The target is a bacterial DUF2442 domain-containing protein, or possibly one domain of it: MDRATPLIRSVATPAHARVSIDASDGNRYEADLSSLSAVYCFPPDAAEWSRVSIDSDGLALVWASGFEVHVDQIIGLATRAEPIASRMVRS

The starting design is a 91-residue minibinder: SEEFIEAILEEIRELLEEYLGDEGAEEFIEEILEEVRERLRNRIRVTIRRAYGDKLFRLSVQTNFRKGVATLRLYDANKNLAFPPVTVTLQ

Co-folded model of the target and the binder:
Amino acid sequence: MDRATPLIRSVATPAHARVSIDASDGNRYEADLSSLSAVYCFPPDAAEWSRVSIDSDGLALVWASGFEVHVDQIIGLATRAEPIASRMVRS
Amino acid sequence: SEEFIEAILEEIRELLEEYLGDEGAEEFIEEILEEVRERLRNRIRVTIRRAYGDKLFRLSVQTNFRKGVATLRLYDANKNLAFPPVTVTLQ
């Protein structure tokens, strides 16, 4: 069974409740996570939101509050998905 | 509620029994369930990494206590989901 979970390589927080991740499957996902705002420990403001880290296994984003979101959720909630490097990048 | 927590623990037990496939793992599984119970009672993040023989795994429980919904994820040693995420609800 080839159900490999894409791993999170990098993260950005373009706005409160939003994330952009580069995943090991070669794609960049941008997701609106506002639908999770009622989940316990959801970070309440942009400053706390921007202090996200990637779990040591690359499977989830974790905040100091204890809130976490897993890569499968990010992909499922993504509003955009695009290849990171499907073509040569101009230098 | 305690009913919700016990429902979560029962599903975790089933996942671990299936994943480990060893009837001798009962005490090992019970130790994990006790740790999860205490974390859920205290609303603490539930991510547990353990080894049973050569089987390394990560168990994550993401809980929305307001809606009474939890999602269980069991990752194998290669960081692949051993099963599709399992949803537990009391409603």

The site on the target combines an acidic loop (D55, D57 and the neighboring L59), strand residues V62, E68 and H70, helical D72 and Q73, a patch from S37 to C41, and the N-terminal loop. The binder meets it with three strands and their loops. All structures and changes in binding described here come from computer prediction, with no laboratory measurement.

The first variant, N64->Q with N80->V, is predicted to boost binding. On the binder's second strand, N64 only grazes target A38 and V39, whereas the longer glutamine rests against target Y40 and C41. Valine at loop position 80 keeps the contact with target A4 and adds R3. Better packing at either place may account for the gain, although binder Y75 loses touch with target H70. Both mutations are carried forward.

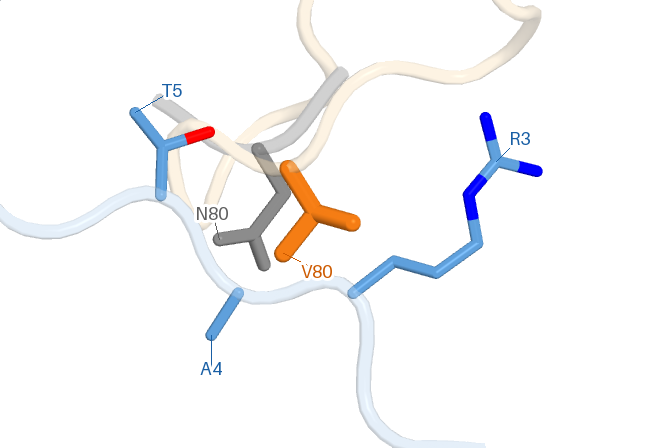
N80->V beside target R3, A4 and T5, with the old side chain in gray, the new one in orange and target residues in blue. Here and below, any dashes link polar atoms that lie close in one sampled model; the discussion ignores those that don't recur across predictions.

Changing K79->E, V80->F and L81->K in one binder loop sharply diminishes predicted binding, and no reliable pose emerges. Binder K79 had lain against target L7, D57 and L59, with hydrogen bonds to T5 and the backbone of D57. Glutamate could be repelled by that aspartate, and phenylalanine may crowd the target's N-terminus. L81 had little contact to lose.

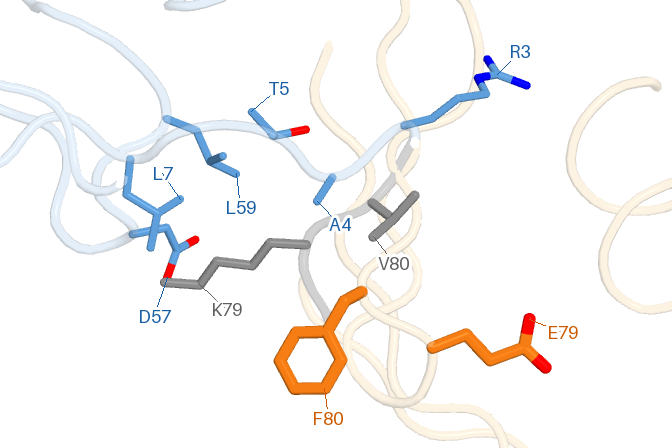
K79->E and V80->F laid onto the earlier pose, near target R3, A4, T5, L7, D57 and L59.

With Q62->S and Q64->N, predicted binding falls steeply and the pose becomes uncertain. Binder Q62, on the second strand, had touched target Y40, E68 and H70 while hydrogen bonding to Q73 and the backbone of E68. Serine is probably too short to span these partners, and asparagine at 64 undoes the extension toward target Y40 and C41.

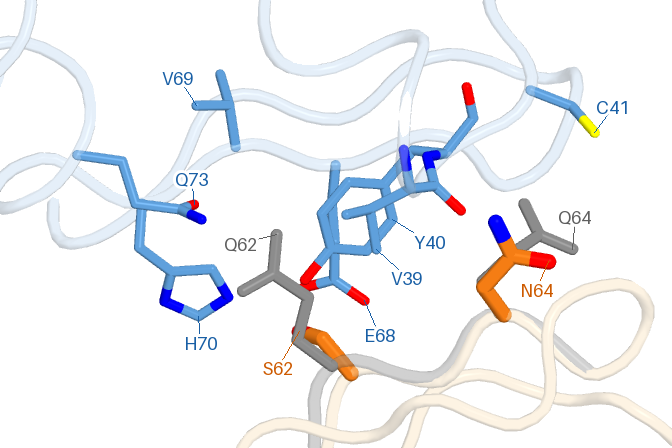
Q62->S and Q64->N laid onto the earlier pose, near target V39, Y40, C41, E68, H70 and Q73.

R49->E with Q62->H is also predicted to diminish binding greatly, leaving no dependable pose. On the binder's first strand, glutamate replaces a salt bridge to target D57 with a like charge. Histidine can form hydrogen bonds, but its ring may not reproduce the geometry of the glutamine amide at 62. Either change could be responsible.

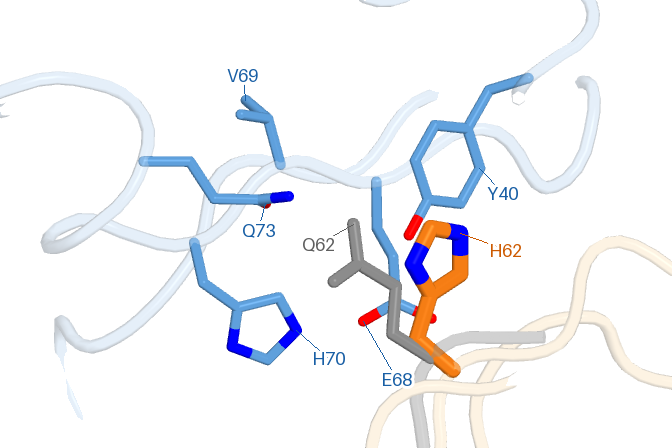
Q62->H laid onto the earlier pose, among target Y40, E68, V69, H70 and Q73.

The pair R45->K and S60->N diminishes predicted binding. From its loop, binder R45 forms salt bridges with target D55 and E68 and lies against V62, while lysine retains only the bridge to E68. Asparagine at strand position 60 gains packing and a hydrogen bond with target H70. The net loss suggests that arginine's broad guanidinium group, able to serve both carboxylates, is worth more than this gain.

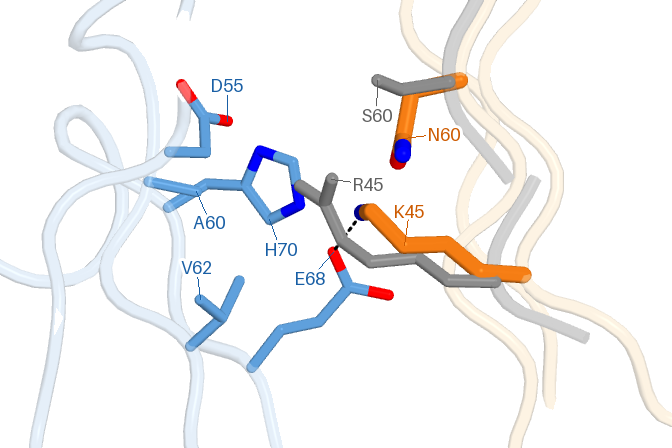
R45->K and S60->N with target D55, A60, V62, E68 and H70.

A large drop in predicted binding follows S60->D and R73->Q, and the binder cannot be placed with confidence. R73, on the binder's third strand, had rested on target H70 and paired with D72. Glutamine cannot form that salt bridge, and aspartate at 60 adds negative charge facing an already acidic surface.

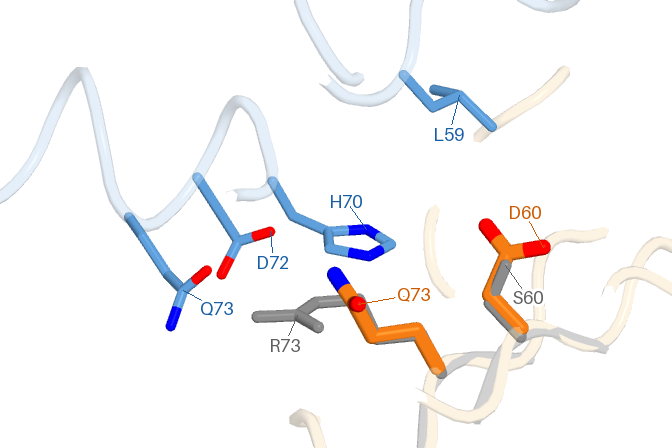
R73->Q and S60->D laid onto the earlier pose, near target L59, H70, D72 and Q73.

Combining R73->K, K79->E and L81->F is predicted to diminish binding severely, again without a settled pose. Lysine preserves the charge at 73 but lacks the flat group that arginine can lay against target H70. Glutamate at 79 once more sits near target D57, so this result cannot show whether lysine would suffice at 73.

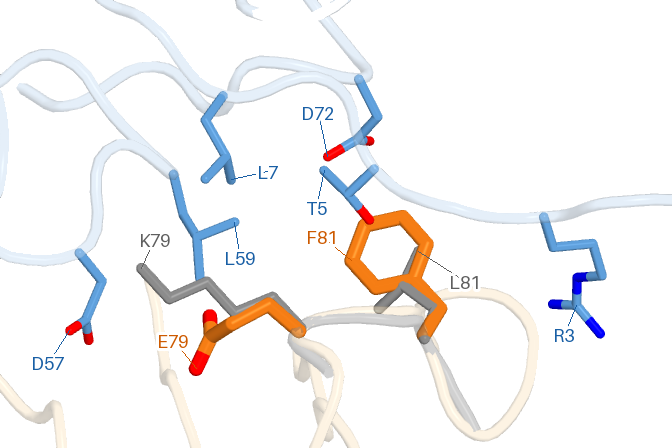
K79->E and L81->F laid onto the earlier pose, near target R3, T5, L7, D57, L59 and D72.

A51->R together with R66->D boosts predicted binding. Binder strand position 51 has no lasting target contact before or after, and loop position 66 gives up its contact with target C41. Elsewhere, binder T47 gains a hydrogen bond to target E68 and binder R43 settles on target Y40, while binder R45 and Q62 lose some packing. The contacts do not readily explain the gain, which may be indirect. This variant becomes the best design so far.

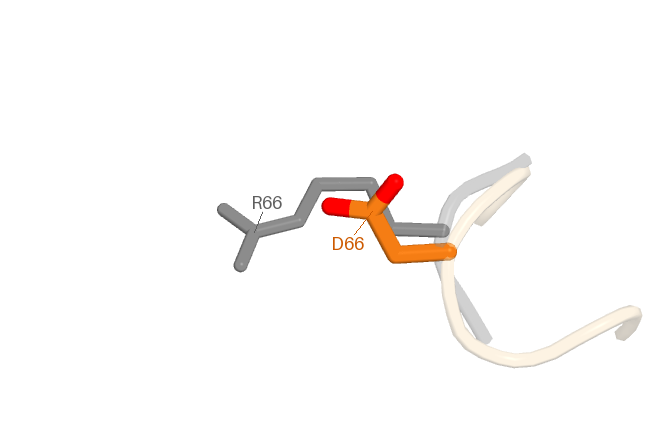
R66->D with the old binder laid onto the new pose, and no target residue close enough to be drawn.

Next, Y75->F with K79->D greatly diminishes predicted binding and yields no trustworthy pose. In the best design so far, binder Y75 on the third strand lies against target L59 and H70 and hydrogen bonds to the histidine. Phenylalanine removes its hydroxyl, while aspartate at 79 is both shorter than lysine and potentially repelled by target D57.

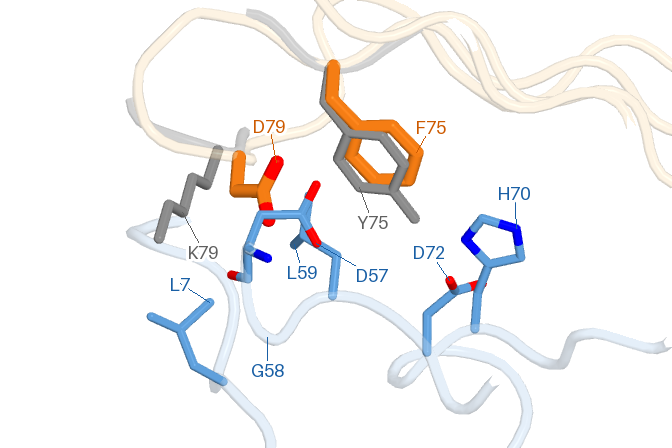
K79->D and Y75->F laid onto the earlier pose, near target L7, D57, L59, H70 and D72.

When Y75->F is paired with R58->L, predicted binding again drops sharply and the pose is unresolved. Leucine on the binder's second strand cannot keep the salt bridges of R58 to target D55 and D57. Their loss is not necessarily the cause, however, since this variant shares the missing tyrosine hydroxyl with the previous one.

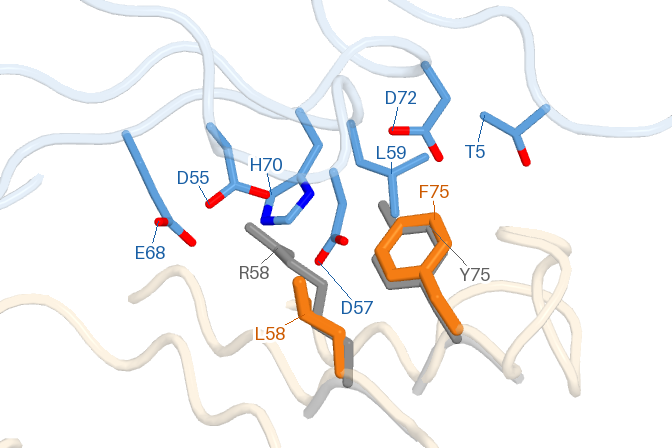
R58->L and Y75->F with target T5, D55, D57, L59, E68, H70 and D72.

T47->A and Y75->L are predicted to diminish binding heavily, with no convincing placement of the binder. Alanine removes the first strand's hydrogen bond to target E68, and leucine replaces the aromatic ring against target L59 and H70. Earlier designs managed without the T47 bond, which casts more suspicion on position 75.

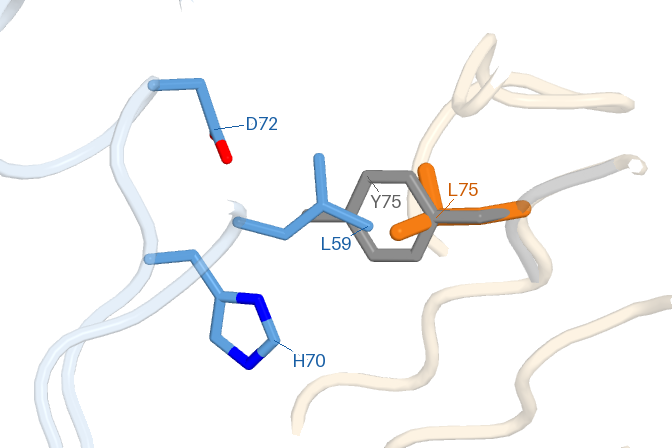
Y75->L laid onto the earlier pose, beside target L59, H70 and D72.

Three binder loop mutations, R45->Y, F65->Y and V80->W, together cause a steep fall in predicted binding and leave the pose undefined. Tyrosine at 45 cannot form salt bridges with target D55 and E68, a plausible cause given the earlier lysine result. The other mutations add a hydroxyl beside target Y40 and a bulky ring near the target's N-terminus, and may contribute.

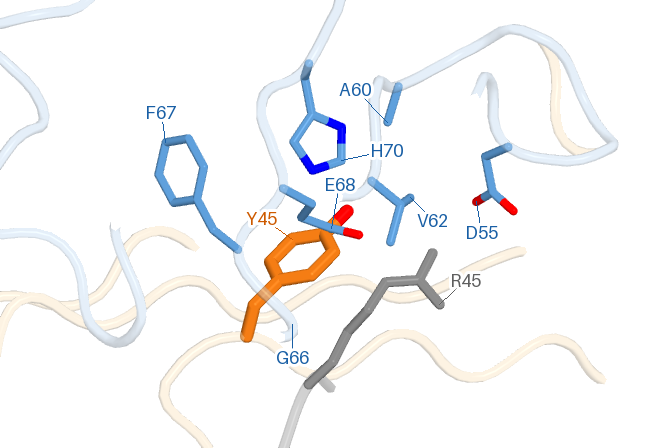
R45->Y laid onto the earlier pose, near target D55, V62, G66, E68 and H70.

The combination R39->L, R58->L and S60->M is predicted to boost binding, and the pose shifts. Binder S60 had only brushed target E68 and H70, but methionine reaches across L59 and H70, where a flexible nonpolar chain plausibly fits well. Binder L58 still touches target D57 without any salt bridge, and helical position 39 stays clear of the target. Binder Q62 gains packing on target E68 and H70, while the T47 hydrogen bond disappears. No single mutation can take the credit, but the salt bridges at 58 are evidently dispensable in this setting. All three are kept.

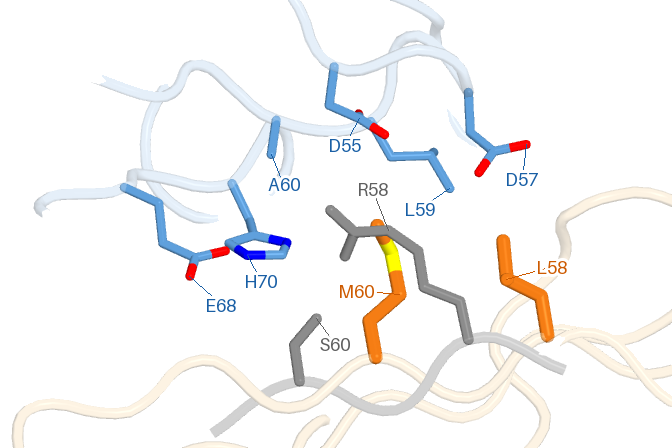
R58->L and S60->M with target D55, D57, L59, A60, E68 and H70.

Introducing R73->F and Y75->Q on the third strand strongly diminishes predicted binding, and no clear pose remains. Phenylalanine might still lie against target H70 but cannot pair with D72. Glutamine removes the ring that, in the best design so far, rests on target T5 and L59.

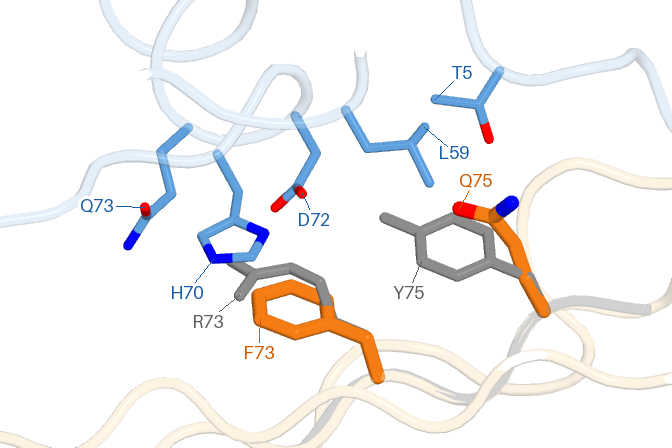
R73->F and Y75->Q laid onto the earlier pose, near target T5, L59, H70, D72 and Q73.

For N42->R, G68->N and Y75->F, the prediction is a large loss of binding with no reliable pose. Binder N42, in a helix, and G68, on the third strand, have no persistent target contacts, though replacing glycine could strain the fold. Y75->F again accompanies a loss, yet the tyrosine now has no hydrogen bond to target H70, so that bond alone cannot explain the pattern.

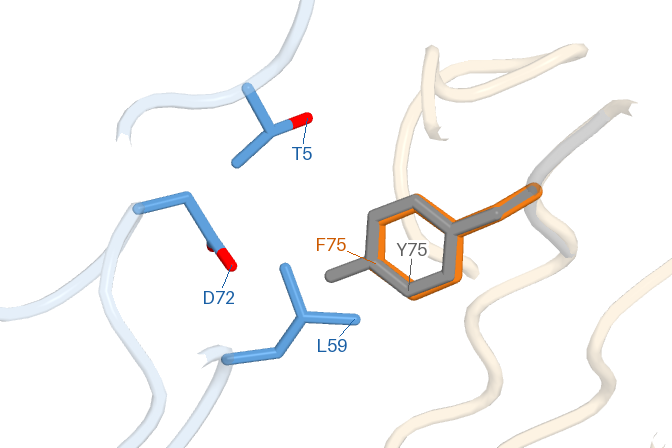
Y75->F laid onto the earlier pose, beside target T5, L59 and D72.

M60->Y with T63->R diminishes predicted binding by a wide margin, leaving the binder's position in doubt. A rigid tyrosine may not fit where methionine adapts to target L59 and H70. Binder T63 only skims target E68, and a large arginine there could disturb the second strand.

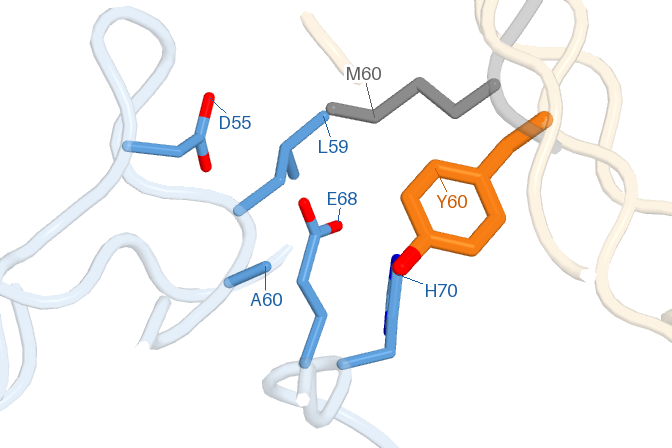
M60->Y with target D55, L59, A60, E68 and H70.

Predicted binding is boosted by R49->H with D66->L. Histidine at binder position 49 exchanges the salt bridge to target D57 for a hydrogen bond, so a full positive charge seems unnecessary there. Leucine at 66 removes a negative charge but, like the aspartate, scarcely meets target C41. Binder K79 loses its contact with target L7 and its bond to the D57 backbone. The contacts offer no clear reason for the improvement, and both mutations join the best design so far.

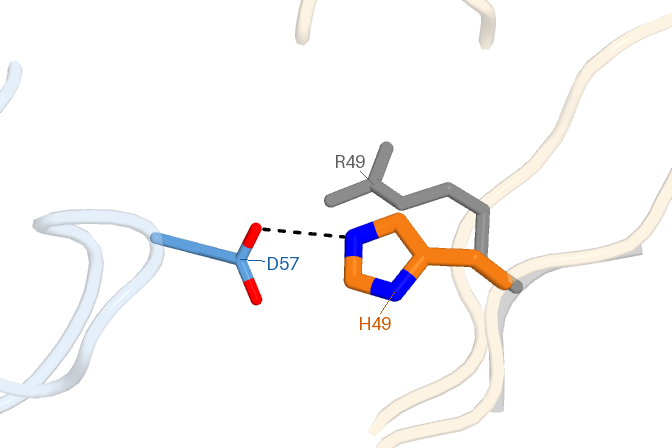
R49->H beside target D57.

Making Q62->S, Q64->N and K79->R is predicted to diminish binding drastically, with no well-defined pose. The two shortened side chains again threaten the contacts with target Y40, C41, E68, H70 and Q73. Binder K79 had rested on target L59, with backbone hydrogen bonding to T5. Since the other two mutations already gave a large loss without it, little can be inferred about arginine at 79.

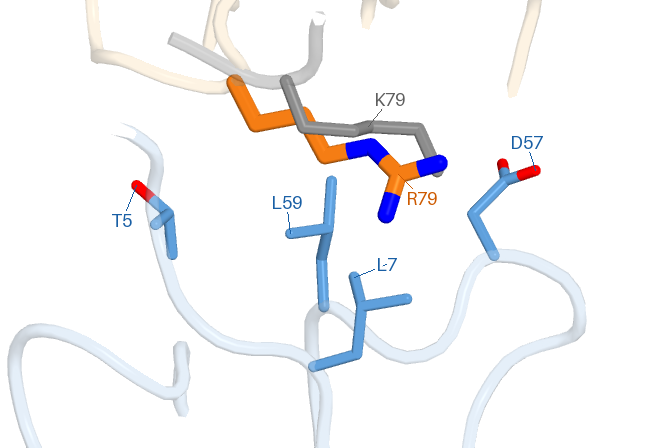
K79->R with target T5, L7, D57 and L59.

The variant with I44->G and L58->R shows a large decline in predicted binding and no credible pose. Binder I44 has no sustained target contact, but glycine could loosen the loop that presents R45. Arginine at 58 was compatible with earlier designs, though it may suit the shifted pose less well than leucine does against target D57.

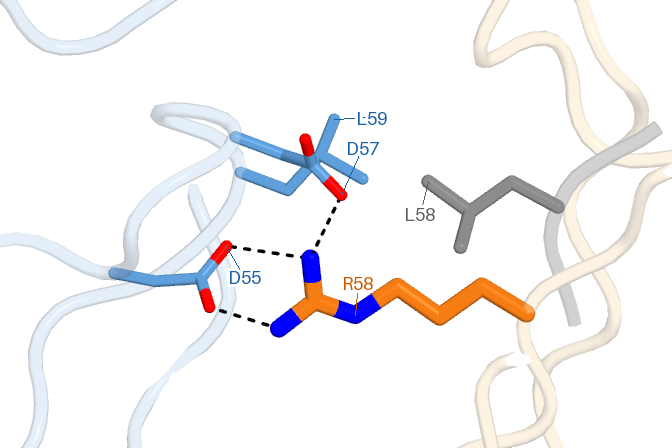
L58->R with target D55, D57 and L59.

The best design overall is the one obtained with R49->H and D66->L: SEEFIEAILEEIRELLEEYLGDEGAEEFIEEILEEVRELLRNRIRVTIHRRYGDKLFLLMVQTQFLKGVATLRLYDANKVLAFPPVTVTLQ

It differs from the start by R39->L, R49->H, A51->R, R58->L, S60->M, N64->Q, R66->L and N80->V. Its interface is modelled with confidence, and it is predicted to bind far better than the starting design.

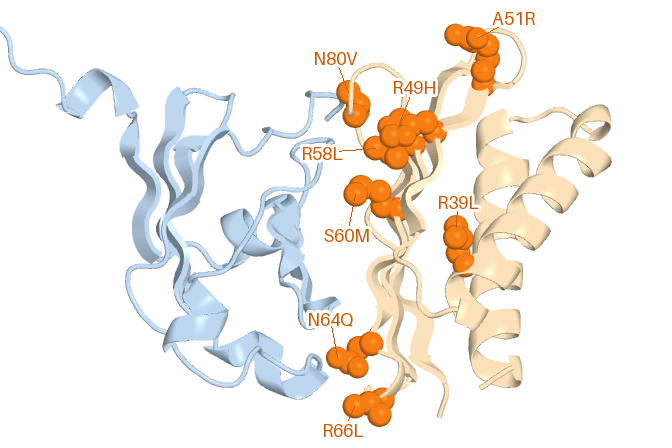
The final complex, with the target in pale blue, the binder in pale orange and side chains that differ from the start as orange spheres.

For this target, the predictions favor arginine at binder position 45, bridging target D55 and E68, and at 73, lying on target H70 and pairing with D72. They favor glutamine at 62 to bond with target Q73 and the E68 backbone, and at 64 to reach target Y40 and C41. Target L59 is covered by a flexible methionine at 60, a tyrosine at 75 and a lysine at 79, whose backbone also bonds to target T5. A compact valine at 80 suits the target's N-terminus, while binder K67 and V69 meet target A38 and V39. Beside target D57, histidine at 49 and leucine at 58 show that not every carboxylate needs a salt bridge.

The predictions argue against acidic residues at binder positions 49, 60 and 79, bulky aromatics at 60 and 80, and replacement of R45, Q62, R73 or Y75. Because every variant combines mutations, these preferences are inferences, best supported where several variants agree.